The binder covers a mostly helical patch on its target, a predicted transcriptional regulator from Lactobacillaceae. The patch mixes small polar side chains with tyrosine rings and positively charged arginines. The binder is a helical minibinder of 93 residues.

Target sequence: MSSISEIAKQYNFSASAIRYYESQELIKIPRDESGQRFFDPKTKERIRLLVHLRQAGLSMAEMKNYLNHLQDHDYEVRLLEQSHKRLTDKIEQMKQTLNFLDYKIEYHKNSKTNEHVLN

Starting binder sequence: NNDDYTPEERQARKVIKLAILKEMTARLTTAKARVEQALANGENPAQNRDFIRQAKGLLDVTAATKAEVEAGDDSDDDFLDFLELAFEFLGEL

This is the structural model for those sequences.
């Protein structure tokens, strides 16, 4: 029998995330006679799915929508495509921000040098 | 792991984590109250009911995380992931 911390470690996931997703009814985790969480194979499969959806960058709302439409593969593909687009756009923004930052750093290095010379 | 820290370092980290959790509790409680007022005013009822449910869930996780920190049973990775979940929610509001 595995504790929530042991399961989180096994799936490289956090106990806080599992507790939060349970509170949001994304997963139902049965309890044993002592009231402790019991992670049966069906529960472990659900945790694995939640890990993958989180890794895919789905928001809480998107994860809920995904899980409510498990039989609708076209819908699920569209959700994953939306996340893929967001990630691609974010990567491009980060590249542009990095380029601008490099320009600003060189601008201020040259301005400091020119400032010393102008006097 | 805790094995890499001196007793003094472990205590200092615990104090910092508890202070952060106290602040997060205050932020989530304030956010929940604002959403409850918006719901009472008839604003976006389905969305605001869901936001209230999320805030309640995060407050429950905050309490569980606090208990683990007090007991020395926490991990840094779990603590940081909890903060990420909470900040993602607060950023949606």
């Amino acid at each position: 029998m595995s504790s929530i911390s042991e399961i989180a470690k096994q799936y490289n996931f956090s106990a806080s995330a599992i507790r939060y997703y349970e509170s949001q009814e994304l997963i139902k985790i049965p309890r044993d006679e002592s009231g402790q969480r019991f992670f049966d194979p069906k529960t472990k499969e659900r945790i694995r799915l939640l890990v993958h959806l989180r890794q895919a960058g789905l928001s809480m709302a998107e994860m809920k929508n995904y899980l409510n439409h498990l039989q609708d593969h076209d819908y699920e593909v569209r959700l994953l495509e939306q996340s893929h687009k967001r990630l691609t756009d974010k990567i491009e923004q980060m590249k542009q921000t990095l380029n601008f930052l490099d320009y600003k750093i060189e601008y201020h290095k040259n301005s400091k040098t020119n400032e010393h010379v102008l006097n | 792991n805790n094995d890499d820290y001196t007793p003094e370092e472990r205590q200092a980290r615990k104090v910092i984590k508890l202070a952060i959790l106290k602040e997060m509790t205050a932020r989530l409680t304030t956010a929940k109250a604002r959403v409850e007022q918006a719901l009472a005013n008839g604003e976006n009822p389905a969305q605001n009911r869901d936001f209230i449910r999320q805030a309640k869930g995060l407050l429950d996780v905050t309490a569980a995380t606090k208990a683990e920190v007090e007991a020395g049973d926490d991990s840094d990775d779990d603590f940081l992931d909890f903060l990420e979940l909470a900040f993602e929610f607060l950023g949606e509001l």

All structures and binding outcomes here are computed predictions, and none is measured in an assay.

At the start, binder helix 2 lays Q54, L58 and V61 along target Y20, while its V61, A64 and E68 meet target R19. On binder helix 3, D78 and D81 hydrogen-bond to the target's S14 to S16 stretch, L85 rests against target A17 and Y20, and E84 and E88 form salt bridges with target R54. Each mutant is compared with the parent sequence, the best design up to that point.

## Mutant 1

If D to E at position 73 and E to Q at position 84 are introduced, the predicted verdict for binding is improvement. Loop position 73 has no lasting target contact with either residue. On helix 3, neutral Q84 gives up the salt bridge to target R54 and only grazes it. Binder E88 loses its bridge too, while L85 gains contact with target S16. These changes do not clearly explain the gain, and neither substitution is tested alone. Both are carried forward.

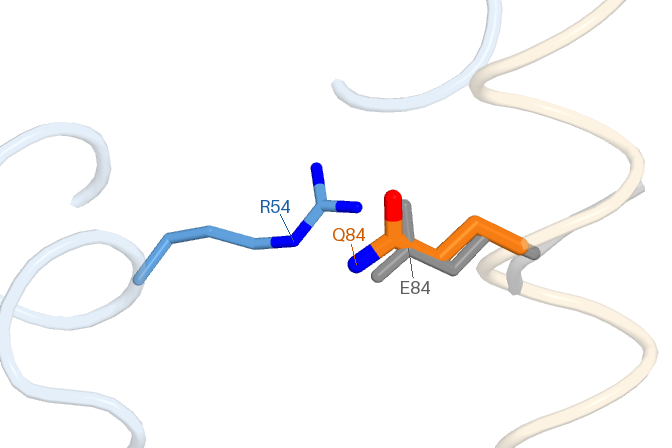
E to Q at position 84 beside target R54, with the old side chain gray, the new one orange and the target residue blue. These views use one predicted model apiece and draw its polar contacts as dashes; the description keeps to bonds found in a majority of the models.

## Mutant 2

As a result of V to Y at position 61 and L to Y at position 85, predicted affinity decreases sharply. In the parent sequence, both aliphatic side chains sit against target S16 and Y20. The mutant cannot be placed reliably on the target. Crowding by the larger rings is plausible, though either substitution could be responsible.

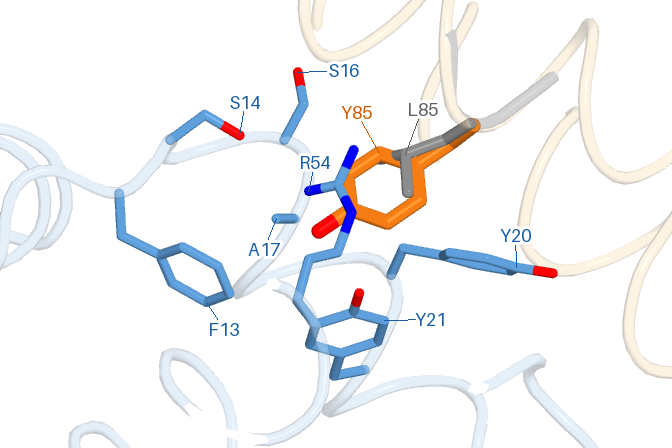
L to Y at position 85, overlaid on the parent's pose near target A17, Y20, Y21 and R54.

## Mutant 3

Annotation for the binder: F to Y at position 82 with L to Q at position 85 makes it bind far worse in the prediction. On the parent's helix 3, F82 only brushes target S16, whereas L85 nestles among target S16, A17, Y20 and R54. No dependable complex emerges. Polar glutamine may replace that hydrophobic packing poorly, but its effect is not isolated.

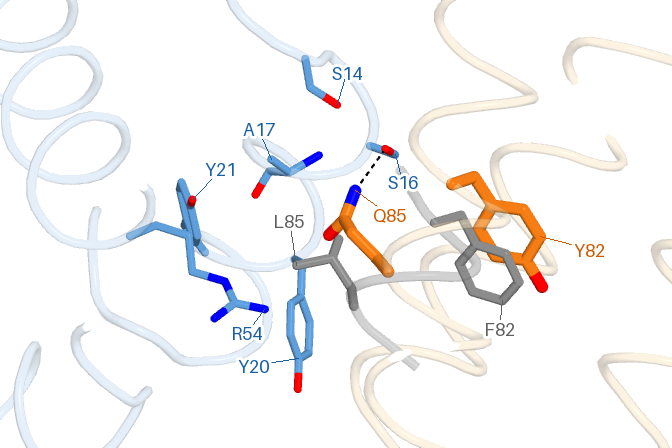
L to Q at position 85 and F to Y at position 82, with target S16, A17, Y20 and R54.

## Mutant 4

Entry for V to M at position 61: a large predicted regression from the parent sequence. Valine on helix 2 fits against target S16, R19 and Y20, and with methionine the binding mode becomes uncertain. Since both are hydrophobic, the site probably depends on valine's compact, branched shape.

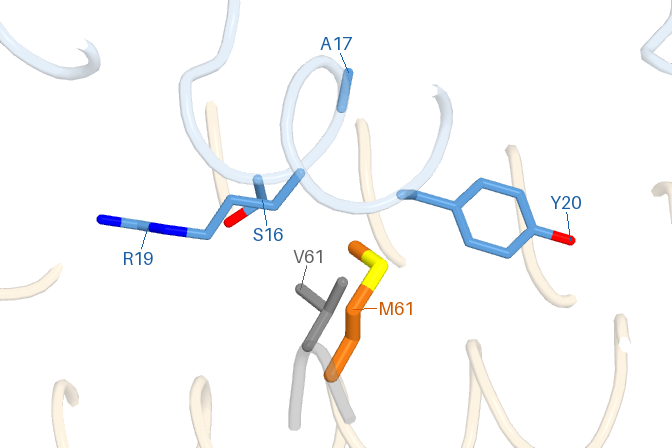
V to M at position 61, with target S16, A17, R19 and Y20.

## Mutant 5

Computed for Q to Y at position 54 and F to V at position 82: much weaker binding. The parent's Q54, on helix 2, hydrogen-bonds to target Y20 and leans on target M60, while F82 skims target S16. The mutant has no trustworthy placement. Losing the amide could matter, as could a change in the binder's own packing around position 82.

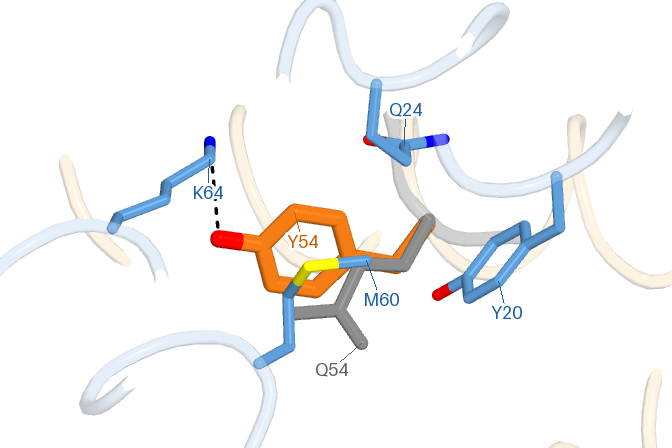
Q to Y at position 54, with target Y20, Q24, M60 and K64.

## Mutant 6

After Q to F at position 54 and D to M at position 78, the binder is expected to hold the target far more loosely than the parent sequence does. Binder D78 hydrogen-bonds to target S16 and the backbone of target A15 and S16, at the start of a helix where exposed amides suit a carboxylate. Methionine cannot stand in for it, nor can phenylalanine keep the hydrogen bond to target Y20. Both explanations are inferences, since the mutant's position is unresolved.

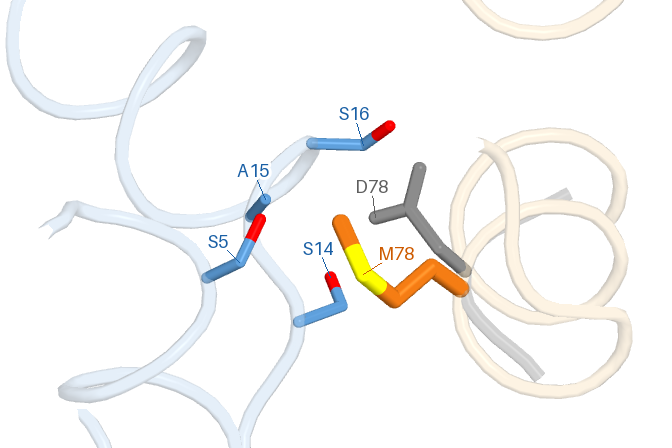
D to M at position 78, overlaid on the parent's pose near target S14, A15 and S16.

## Mutant 7

If D to P at position 81 is introduced, the predicted verdict is severe impairment. On helix 3, D81 hydrogen-bonds to target S14 and forms a salt bridge with target R54. Proline keeps only the packing against target S14 and may also strain the helix. New hydrogen bonds appear elsewhere, but binder Q54 loses its hold on target Y20 and M60.

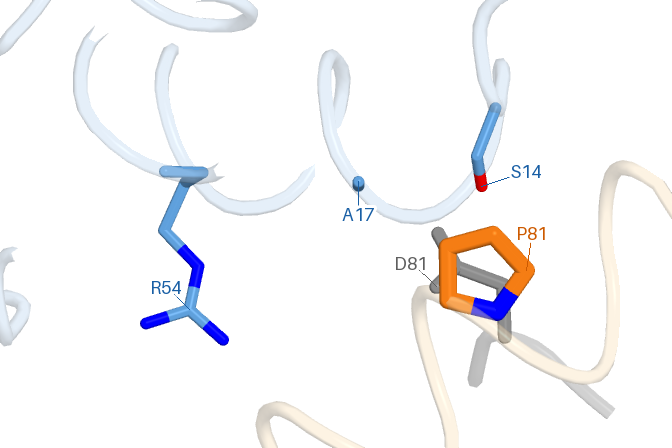
D to P at position 81, with target S14, A17 and R54.

## Mutant 8

As a result of L to F at position 85, computed affinity falls steeply. The ring keeps contact with target A17, Y20 and R54 and trades target S16 for Y21. Binder D81 loses its salt bridge to target R54 as E88 gains one, and binder Q54 leaves target M60. The extra bulk seems to fit only by disturbing other contacts.

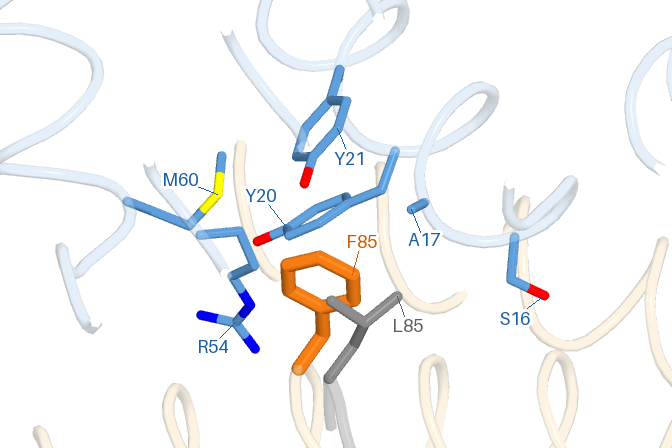
L to F at position 85, with target S16, A17, Y20, Y21 and R54.

## Mutant 9

Annotation for the binder: D to E at position 60 is predicted to make it bind better. Aspartate at this helix 2 position has no persistent target contact, while the longer glutamate just reaches target S23. So light a touch explains little, and glutamate's greater preference for helices may contribute. E60 joins the parent sequence.

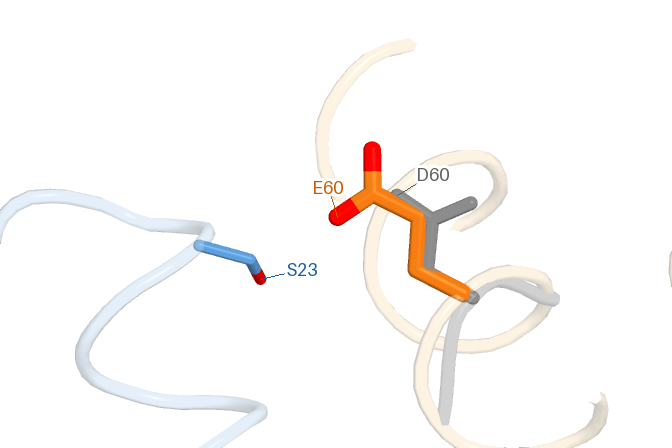
D to E at position 60, with target S23.

## Mutant 10

Entry for G to R at position 57, A to Q at position 64 and D to L at position 81: a large modelled regression. In the parent sequence, G57 lies lightly against target Y20, S23 and Q24, A64 meets target R19, and D81 links target S14 and R54. The mutant yields no reliable arrangement. Added bulk on helix 2 and the missing carboxylate on helix 3 are both possible causes.

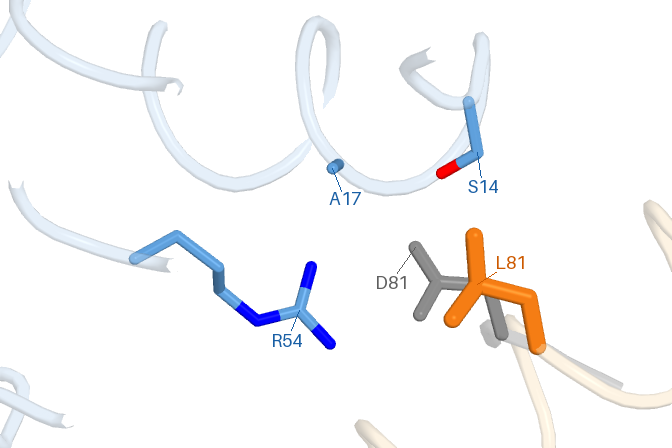
D to L at position 81, overlaid on the parent's pose near target S14, A17 and R54.

## Mutant 11

Computed for A to E at position 12, R to K at position 53 and A to V at position 64: tighter binding. K53 keeps arginine's backbone hydrogen bond to target Q24 and salt bridge to target E25, and now lies closely against both. Binder Q54 also settles against target Q24. V64 contacts target R19 as alanine does, and position 12 on helix 1 stays out of the interface. Closer packing along helix 2 may explain the gain, though no single substitution can be credited. All three are carried forward.

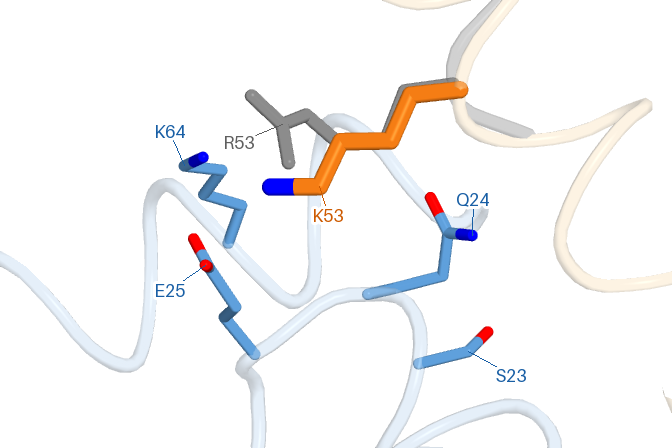
R to K at position 53, with target S23, Q24, E25 and K64.

## Mutant 12

After V to M at position 61, now in the updated parent sequence, the modelled binder holds the target far more loosely. Methionine retains target S16 and R19 but loses the packing against target Y20, and binder K53 and Q54 shed some of theirs. As in mutant 4, the longer side chain appears to be a poor fit.

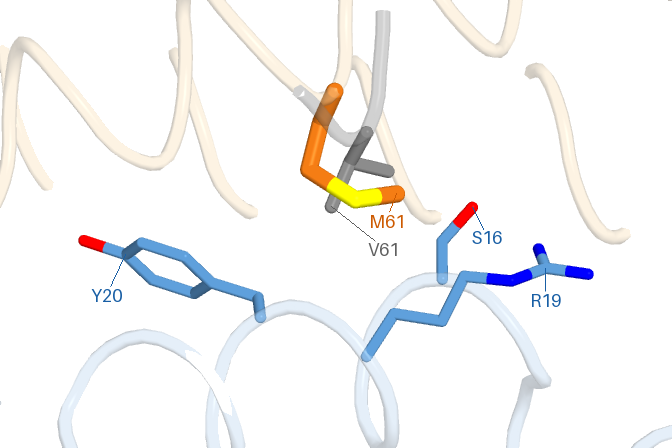
V to M at position 61, with target S16, R19 and Y20.

## Mutant 13

If E to K at position 60 and D to E at position 81 are introduced, the computed verdict is strong impairment. K60 loses the light touch on target S23. E81 still rests on target S14, but lacks the hydrogen bond to it and the salt bridge to target R54. This suggests that side-chain length matters at position 81 even when charge is kept, although the charge reversal at position 60 may share the blame.

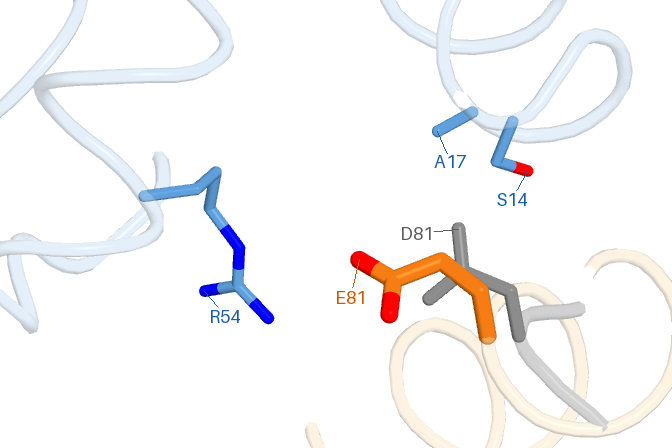
D to E at position 81, with target S14, A17 and R54.

## Mutant 14

As a result of V to L at position 64, predicted affinity decreases. Valine sits firmly against target R19, whereas leucine, though larger, makes only glancing contact. Binder K53 and Q54 also lose packing against target E25 and Q24, respectively. Because alanine and valine both make the contact with target R19, a short side chain seems to suit this part of helix 2.

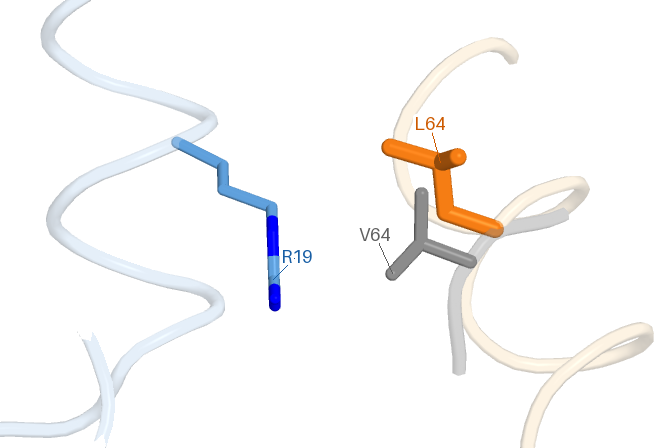
V to L at position 64, with target R19.

## Mutant 15

Annotation for the binder: A to K at position 33, Q to M at position 54 and A to E at position 67 together make predicted binding far worse. Positions 33 and 67 have no stable target contact before or after. M54 loses the hydrogen bond to target Y20 and only skims target Y20, Q24 and M60, while binder L85 also slips off target Y20. The missing amide is the likeliest cause, but it is not tested alone.

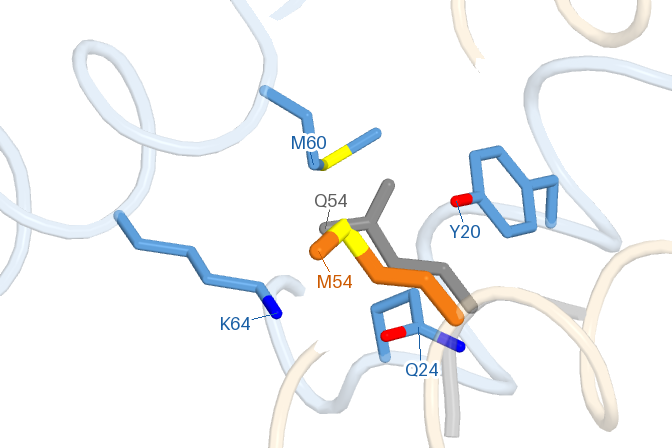
Q to M at position 54, with target Y20, Q24, M60 and K64.

## Mutant 16

Entry for G to K at position 57, E to G at position 60 and D to Q at position 81: a major predicted regression. No credible binding geometry is available to inspect. Lysine may crowd target Y20, S23 and Q24, where G57 makes faint contact. Glycine removes the side chain that reaches target S23 and may loosen helix 2, and glutamine lacks the charge to pair with target R54.

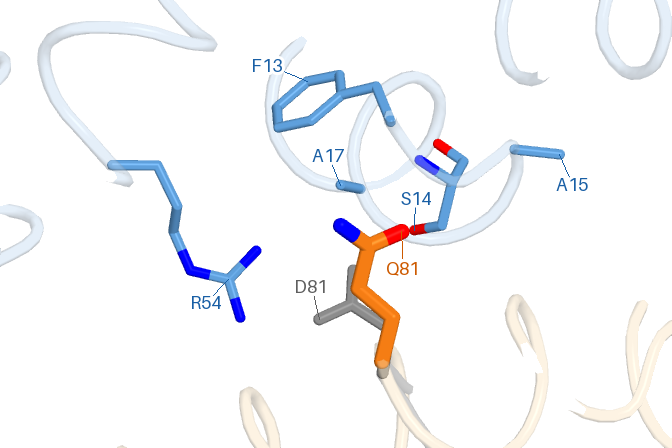
D to Q at position 81, overlaid on the parent's pose near target S14, A17 and R54.

## Mutant 17

Computed for Q to K at position 54 and D to N at position 81: far weaker binding. K54 loses the hydrogen bond to target Y20 and keeps only marginal contact with target Y20, Q24 and M60. N81, close to aspartate in size but neutral, stays against target S14 without the hydrogen bond or the bridge to target R54. Binder E88 picks up a bridge to that arginine, apparently without making up for these losses.

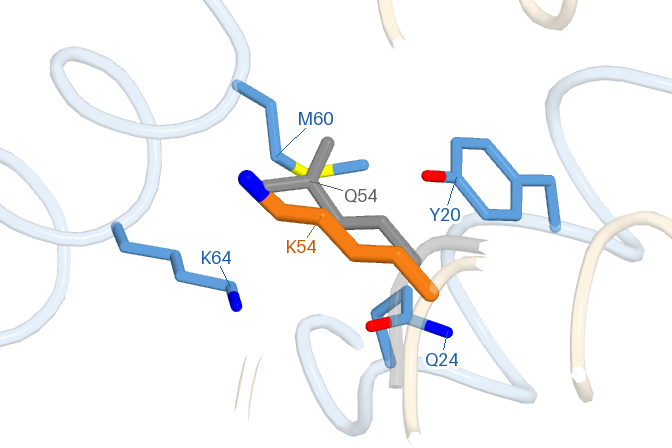
Q to K at position 54, with target Y20, Q24, M60 and K64.

## Mutant 18

After L to M at position 58 and V to A at position 61, the binder is predicted to hold the target much more loosely than the parent sequence does. M58 preserves leucine's contact with target Y20. A61 loses target R19 and scarcely reaches target S16 and Y20, and binder Q54 loses its hydrogen bond to that tyrosine. Alanine probably underfills the space that valine occupies, though a cost from M58 cannot be excluded.

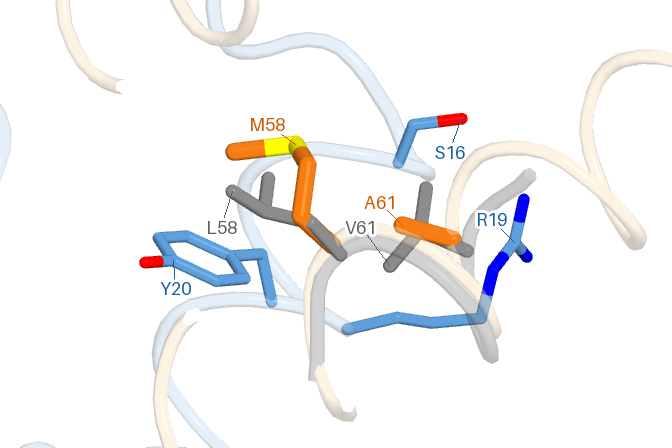
V to A at position 61 and L to M at position 58, with target S16, R19 and Y20.

## Final design

The best design overall is mutant 11, which has a confidently modelled interface and is predicted to bind far better than the start. It carries A to E at position 12, R to K at position 53, D to E at positions 60 and 73, A to V at position 64 and E to Q at position 84.

Final binder sequence: NNDDYTPEERQERKVIKLAILKEMTARLTTAKARVEQALANGENPAQNRDFIKQAKGLLEVTAVTKAEVEAGEDSDDDFLDFLQLAFEFLGEL

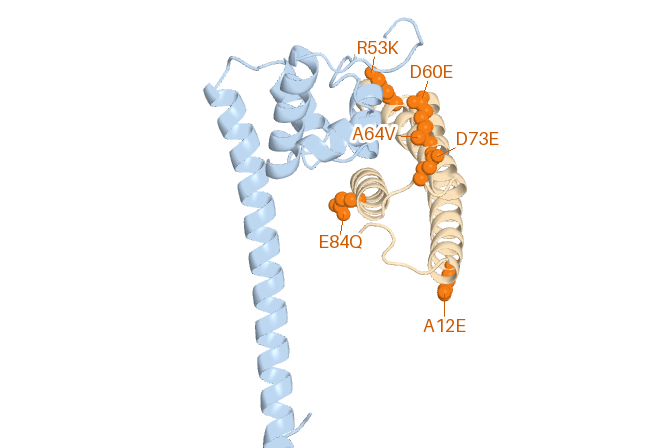
The final complex, with the target pale blue, the binder pale orange and the side chains that differ from the start as orange spheres.

## What the target wants

The predictions favor a closely fitted aliphatic center around target Y20, formed by binder L58, V61 and L85. Shape matters here, as methionine at position 61 and phenylalanine at position 85 each carry a large predicted cost on their own. Beside target R19, the favored design has a short side chain at position 64, valine in preference to leucine, and a salt bridge from E68.

Around that center, the predictions favor well-placed polar groups. On helix 2, K53 pairs with target E25, Q54 hydrogen-bonds to target Y20, and glutamate is preferred to aspartate at position 60. On helix 3, D78 meets the backbone of target A15 and S16, and D81 joins target S14 and R54. Salt bridges to target R54 from binder positions 84 and 88 appear dispensable.

The changes to avoid are resizing the central side chains and replacing binder Q54 or D81. Replacing D78 or putting a long, positive side chain in place of G57 also looks unfavorable, although the evidence at positions 54, 57 and 78 comes only from mutants with several substitutions.